Student: The target is a universal stress protein from Anaerovibrio: MCKILVPVDGSEESEKAIEQAVRLAKLEPGKLIFMYVVNIQQAAISVHLCQEIIDSLTEEGNRILGEIKESLPEGLECETVLDVGIPYEKIVDYAKDNATDLIVMGSRGLSLVEGILMGSVSRNVLEQAPCSVLIAK

The starting design is a 68-residue minibinder: MKKKLVFIVSFDEKAPPAGASLGEDREEYALRIARFLEEELREEGYKVKIKPEKTENGRPYYRIEAER

Backbone model:
């Protein structure tokens, strides 16, 4: 069974990644893992409110994951995962620890890989993942 | 009016073969994904090119460019 990891953040780019991953999962029976990472760098901006910010982002992440799970076509096996940390590190670590076959991500406003702008998360995952990484526009 | 799409499928040459894709190494798996995308895009009327490339750090990938 093919394991496809799909990092999500509620953006239009992550929605396109979800759509592409669903299409791939229909081609070859597989398991979709939707992962939301609460970005601690974003939370660290406010030292006094760090835990409250983390709790709020966790609630939003769980809401996004729940909506994705409810919207999936019938017959697709899926799982949701929420983690807290630096997004690209958590994504790569998850892929390594769980023998992920493919990571599917979007790239906001795709600038060509040849040194043109790509979000830092997708760039780092593409370079460091222990598996194949599909970047979709 | 032209419409242009770009996809990238990278792989780790040094990683062991994917367990779910018996008999495929990482590059073969990535190419199979690239060819699946090519087939779907051509059904939508795109002219498709698949090119092997590497990032500045040497990470290999297939670049899929589609235009219609």
């Amino acid at each position: 069974m093919c394991k496809i990891l799909v990092p999500v953040d509620g953006s239009e780019e992550s929605e396109k990644a979800i759509e592409q991953a669903v299409r791939l999962a229909k081609l070859e029976p597989g398991k979709l893992i939707f992962m939301y990472v609460v970005n601690i760098q974003q939370a660290a901006i406010s030292v006094h409110l760090c835990q409250e910010i983390i709790d709020s982002l966790t609630e939003e992440g769980n809401r996004i994951l729940g909506e994705i799970k409810e919207s999936l076509p019938e017959g697709l096996e899926c799982e949701t995962v929420l983690d807290v940390g630096i997004p690209y590190e958590k994504i790569v670590d998850y892929a390594k620890d769980n023998a992920t076959d493919l990571i599917v991500m979007g790239s906001r406003g795709l600038s060509l890989v040849e040194g043109i702008l790509m979000g830092s998360v997708s760039r780092n995952v593409l370079e460091q993942a222990p598996c194949s990484v599909l970047i979709a526009k | 009016m032209k419409k242009k799409l770009v996809f990238i499928v990278s792989f780790d040459e040094k990683a062991p073969p994917a367990g779910a894709s018996l008999g495929e190494d990482r590059e073969e798996y990535a190419l199979r994904i690239a060819r699946f995308l090519e087939e779907e895009l051509r059904e939508e009327g795109y002219k498709v090119k698949i090119k092997p490339e590497k990032t500045e750090n040497g990470r290999p990938y297939y670049r899929i460019e589609a235009e219609r």

Where does it sit?

Tutor: Its first strand pairs with the target strand running from Val133 toward Lys137, while a binder helix lies against target Arg23, Leu24 and Leu27. All structures here are computed, so every binding effect is a prediction, not a measurement. Mutations are always in the binder, and the partners named for its residues are in the target.

Student: Take V6K/F11L/R59K. Val6 grazes Lys137, Phe11 brushes Ser132, and Arg59 hydrogen-bonds to the backbone around Glu127.

Tutor: Predicted binding is sharply reduced, with no reliable pose. Lysine may fail to reproduce arginine's hydrogen bonds, but the mutations can't be separated.

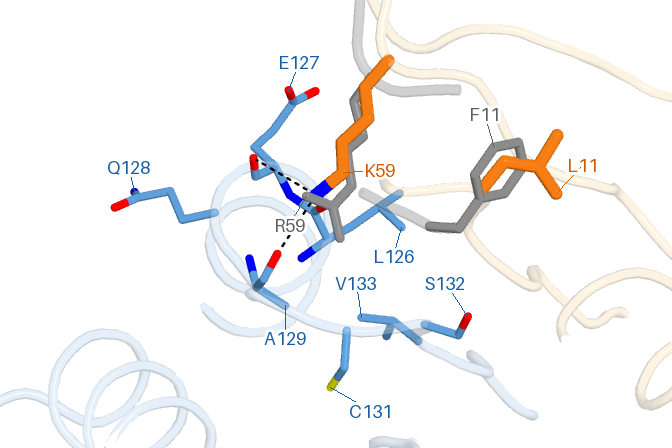
R59K and F11L near target Leu126, Glu127 and Ser132, with old side chains gray, new ones orange and target residues blue. These views use one predicted model apiece and draw its polar contacts as dashes; the text goes by what most predictions agree on, which may be fewer bonds.

Student: What about L5E/V6E/F7L? Leu5 has no lasting partner, and Phe7 rests against Leu134 and Ala136.

Tutor: This mutant is predicted to bind more tightly and becomes the current lead. Glu6 gains a backbone hydrogen bond and salt bridge with Lys137, and Leu7 meets Gln20 and Ala136. Longer strand pairing may outweigh placing Glu5 near the like-charged Glu19.

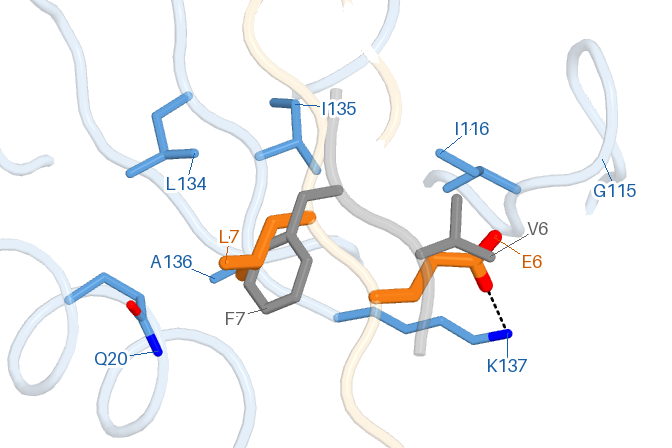
F7L and V6E beside target Gln20, Ala136 and Lys137.

Student: And E6F/R26N/Y29R? Glu6 holds Lys137, Arg26 skims Pro130, and Tyr29 contacts Asp101 and Ser132.

Tutor: It underperforms in silico. Phe6 keeps only the backbone bond, Asn26 has no steady partner, and Arg29 bridges to Glu28 instead. That bridge apparently cannot replace the lost side-chain contacts.

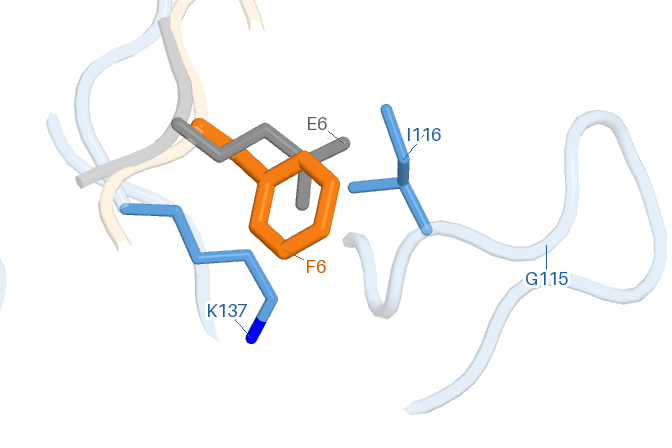
E6F beside target Ile116 and Lys137.

Student: In S10G/D12S/P16Q/P17K, Ser10 touches Leu126 and pairs with Val133, Asp12 grazes Ala129, and neither proline engages the target.

Tutor: Predicted binding is improved, making this the current lead. Gly10 keeps the backbone pairing, Ser12 meets Glu127, and binder Ala15 reaches Pro130 and Cys131. Gln16 and Lys17 stay unengaged, and Glu6 loses its salt bridge. Smaller side chains may let this stretch settle closer.

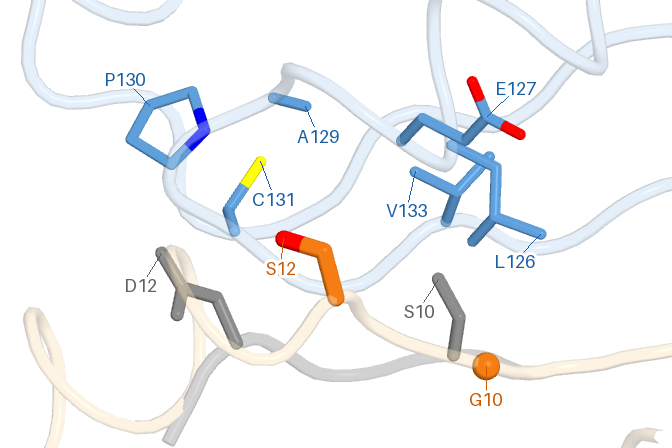
S10G and D12S near target Leu126, Glu127 and Val133.

Student: How does F11N/Y29I/I33A/E40L fare? Phe11 brushes Ser132, Tyr29 lies against Leu102 and Ser132, Ile33 touches Leu24, and Glu40 bridges to Lys26.

Tutor: The predicted effect is strongly negative, and no dependable pose emerges. Shrinking several hydrophobic side chains while removing a charge plausibly undermines both fold and interface.

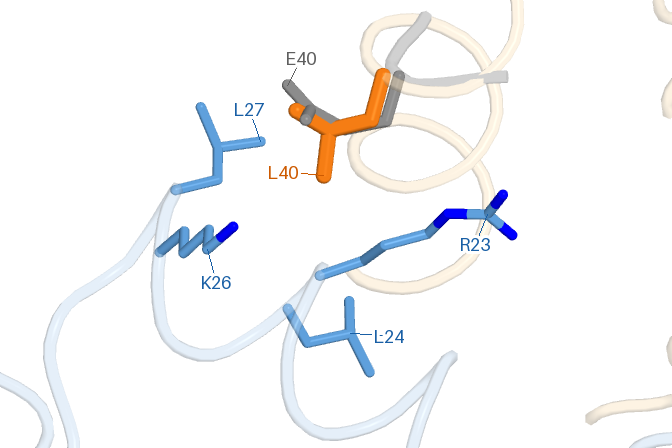
E40L near target Arg23, Lys26 and Leu27.

Student: Consider G10L/S12K/L37Y. Gly10 pairs with Val133, Ser12 touches Glu127, and Leu37 nestles against Arg23, Leu24 and Leu134.

Tutor: It is predicted to bind far more weakly. Leu10 adds Leu126, while Lys12 and Tyr37 hydrogen-bond to the backbones of Ala129 and Gln20, respectively. Yet binder Ala15 loses Pro130 and Cys131, suggesting the bulk displaces neighboring residues.

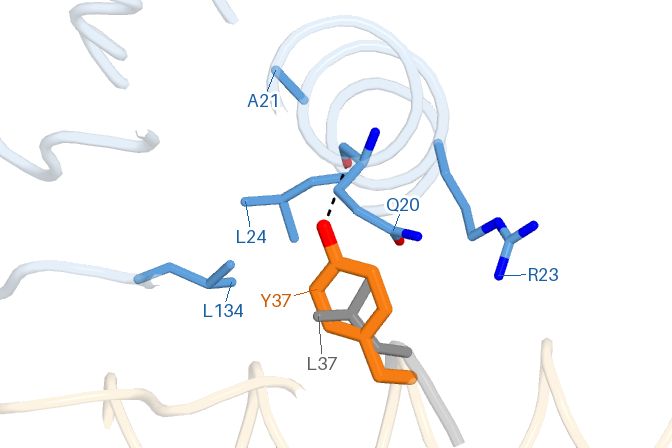
L37Y among target Gln20, Arg23, Leu24 and Leu134.

Student: What of E6V/G19R/T55D? Glu6 pairs with Lys137, Gly19 has no partner, and Thr55 hydrogen-bonds to Glu114.

Tutor: These mutations are predicted to impair binding. Val6 keeps the Lys137 contacts and Arg19 bridges to Asp101, but Asp55 and binder Arg59 both lose Glu114. Repulsion between the acids may contribute.

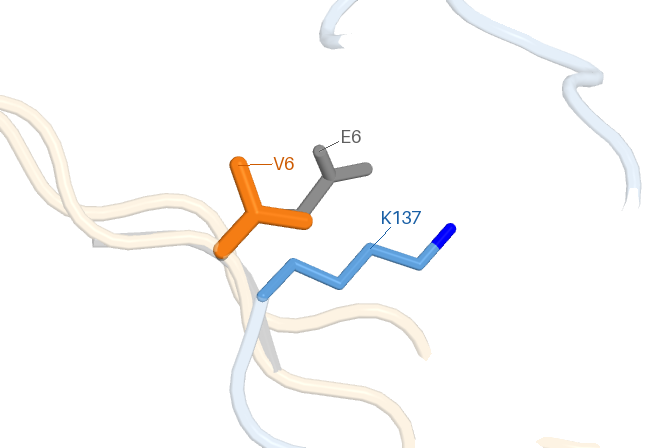
E6V beside target Lys137.

Student: Then V9I/A18E/L41I/Y61W? Val9 touches Leu134, Ala18 skims Pro130, Leu41 meets Arg23, and Tyr61 meets Ile116.

Tutor: Predicted binding is essentially unchanged, so the current lead stays. Ile9, Glu18 and Ile41 keep the same partners. Trp61 adds Glu114, Met118 and Leu126, perhaps offset by binder Arg59 losing its salt bridge.

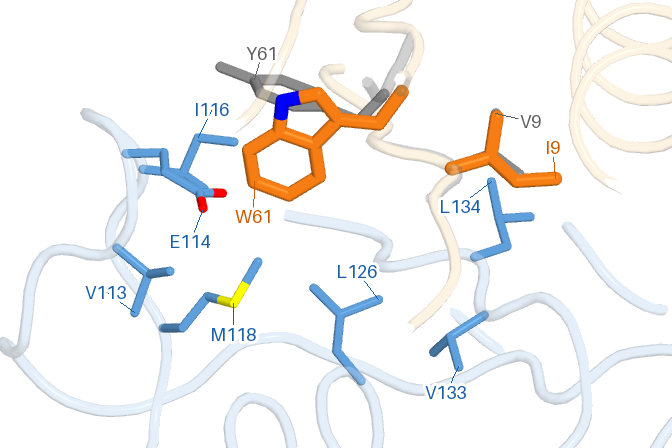
Y61W and V9I near target Ile116, Met118 and Leu134.

Student: L7S/E44D/R59G alters Leu7, against Gln20 and Ala136, plus Glu44 and Arg59, which bridge to Arg23 and Glu114, respectively.

Tutor: The predicted effect is negative. Ser7 hydrogen-bonds to Gln20 and touches Leu134, Asp44 keeps its bridge, and Gly59 disengages. Losing leucine's nonpolar bulk or arginine's reach could explain it.

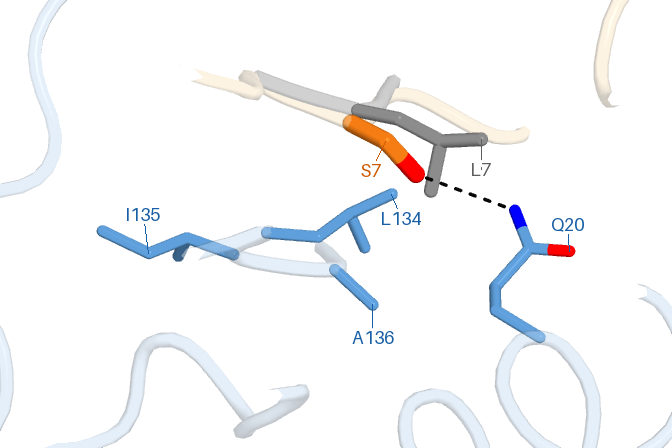
L7S near target Gln20, Leu134 and Ala136.

Student: How about E5W/E6M/V9A/N57G? Glu5 sits near Glu19, Glu6 pairs with Lys137, Val9 touches Leu134, and Asn57 hydrogen-bonds to Glu114.

Tutor: It underperforms badly in silico, and the pose shifts. Trp5 now pairs with Lys137, Met6 takes over Gln20 and Ala136, Ala9 pairs with Val133, and Gly57 disengages. The strand appears to slip by one residue, costing binder Ile8 its backbone bond to Ile135.

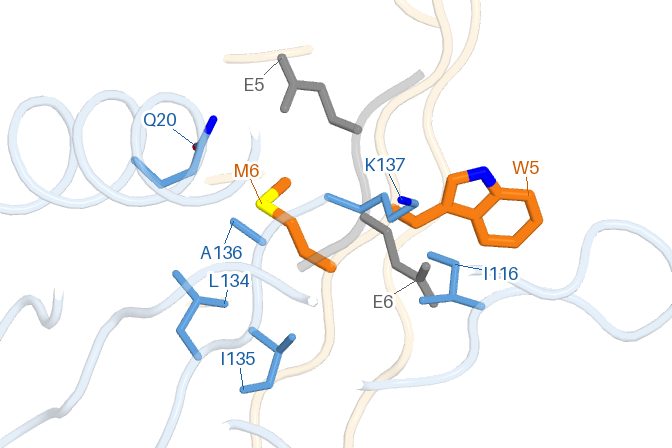
E5W and E6M near target Gln20, Ala136 and Lys137, with the old binder laid onto the new pose.

Student: And E6V/S12D/R59N, where Glu6 holds Lys137, Ser12 touches Glu127, and Arg59 bridges to Glu114?

Tutor: Predicted binding is greatly reduced. Val6 retains only the backbone bond, Asp12 loses contact, and Asn59 merely grazes Glu127. Aspartate probably suits this acidic neighborhood poorly, and the Glu114 bridge is gone too.

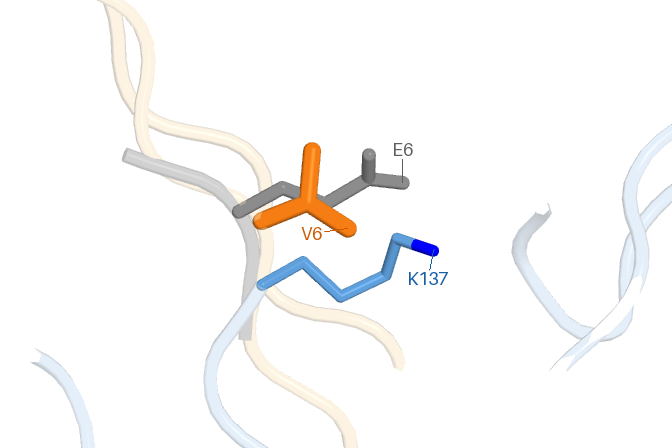
E6V next to target Lys137.

Student: Take A30I/F36M/N57K. Ala30 has no steady partner, Phe36 covers Leu24, Lys26 and Leu27, and Asn57 hydrogen-bonds to Glu114.

Tutor: This mutant outperforms the current lead in silico and replaces it. Ile30 brushes Ser132, Met36 keeps both leucines, and Lys57 disengages. Binder Leu37, Glu39 and Glu40 gain Gln20, Leu27 and Arg23, respectively. Flexible methionine may seat the helix better, though no mutation is isolated.

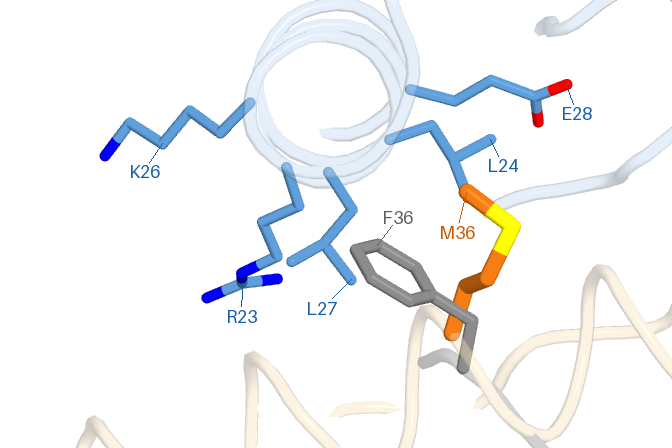
F36M against target Leu24, Lys26 and Leu27.

Student: What about L7F/I8V/K14R/A18V? Leu7 meets Gln20 and Ala136, Ile8 pairs with Ile135, Lys14 touches Gln128, and Ala18 skims Pro130.

Tutor: It is predicted to bind more weakly. Phe7, Val8 and Arg14 keep those partners, but Val18 and binder Ala15 and Arg26 all lose Pro130. That loosening may matter, though the contacts don't reveal its cause.

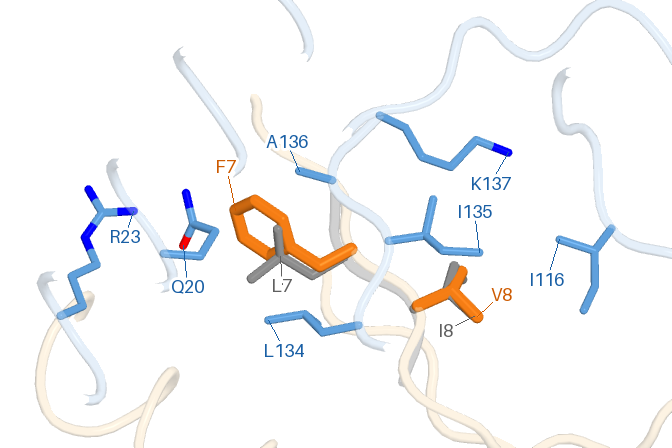
L7F and I8V near target Gln20, Ile135 and Ala136.

Student: L7Y/Y29Q/I33M/E44N changes Leu7 again, along with Tyr29 on Leu102 and Ser132, Ile33 on Leu24 and Leu102, and Glu44, which bridges to Arg23.

Tutor: This is predicted to impair binding severely, leaving no trustworthy pose. Disturbed packing around target Leu102 and a lost charge pair are plausible causes.

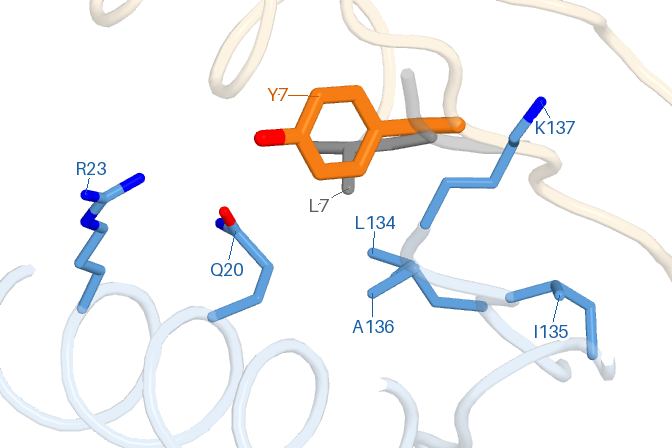
L7Y near target Gln20, Leu134 and Ala136.

Student: Consider G10K/S12N/I30T/L41F. Gly10 pairs with Val133, Ser12 hydrogen-bonds to the Leu126 and Glu127 backbone, Ile30 brushes Ser132, and Leu41 touches Arg23.

Tutor: Much weaker binding is predicted. Lys10 reaches Leu126, Asn12 bonds to the Glu127 and Ala129 backbone, Thr30 bonds to Ser132, and Phe41 keeps Arg23. However, binder Ala15 loses Cys131 and Met36 loses Leu24. Enlarging positions 10 and 12 again seems to disturb the fit.

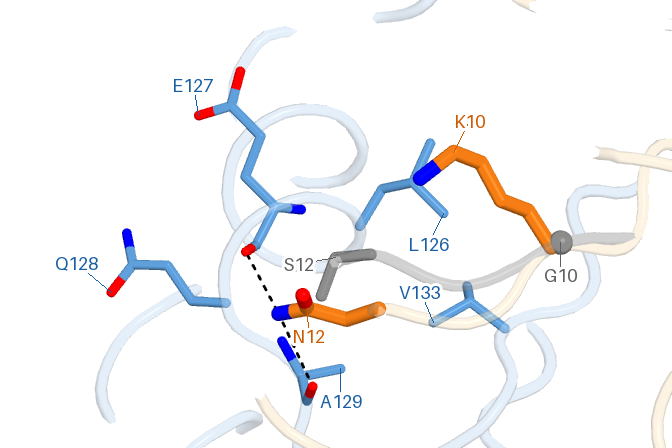
S12N and G10K near target Leu126, Glu127 and Val133.

Student: And E6Q/R26M/Y29M/L41Q? Glu6 holds Lys137, Arg26 hydrogen-bonds to Pro130's backbone, Tyr29 contacts Leu102 and Ser132, and Leu41 touches Arg23.

Tutor: Predicted binding is heavily reduced, and the pose is uncertain. Methionine can offer neither arginine's side-chain hydrogen bond nor tyrosine's ring, which may explain it.

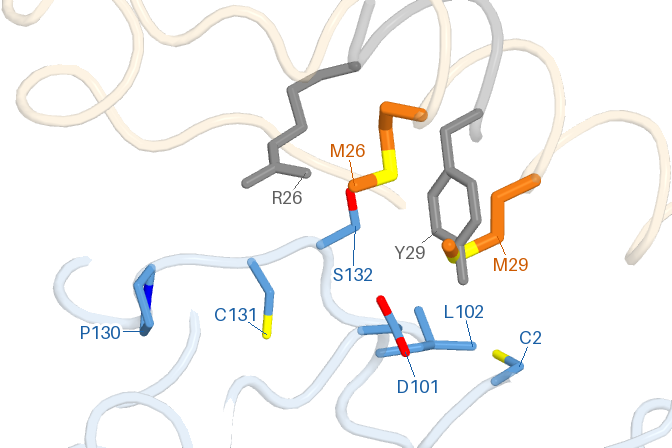
Y29M and R26M near target Leu102, Pro130 and Ser132, with the mutant laid onto the earlier design's pose.

Student: Which design is best overall?

Tutor: The one carrying L5E/V6E/F7L, S10G/D12S/P16Q/P17K and A30I/F36M/N57K. It is predicted to bind far more tightly than the start, with a confidently modeled interface: MKKKEELIVGFSEKAQKAGASLGEDREEYILRIARMLEEELREEGYKVKIKPEKTEKGRPYYRIEAER

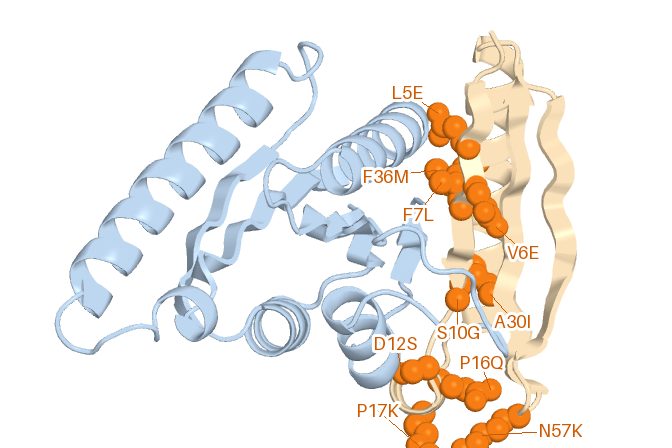
The final complex, with the target pale blue, the binder pale orange and side chains differing from the start as orange spheres.

Student: So what does this target want?

Tutor: The predictions favor a binder strand whose positions 6, 8 and 10 pair with target Lys137, Ile135 and Val133. They favor glutamate at 6, leucine at 7, and small residues at 10 and 12, with Ala15 against target Pro130 and Cys131.

On the helix, they favor hydrophobic Ile33, Met36 and Leu37 over target Leu24, Tyr29 against Leu102, Arg26 reaching Pro130, and acidic Glu44 facing Arg23.

They argue against bulk at 10 and 12, aspartate near the target's glutamates, shifting the strand, and replacing binder Tyr29 or Arg59. Because mutations always come in groups, each single-position preference remains an inference.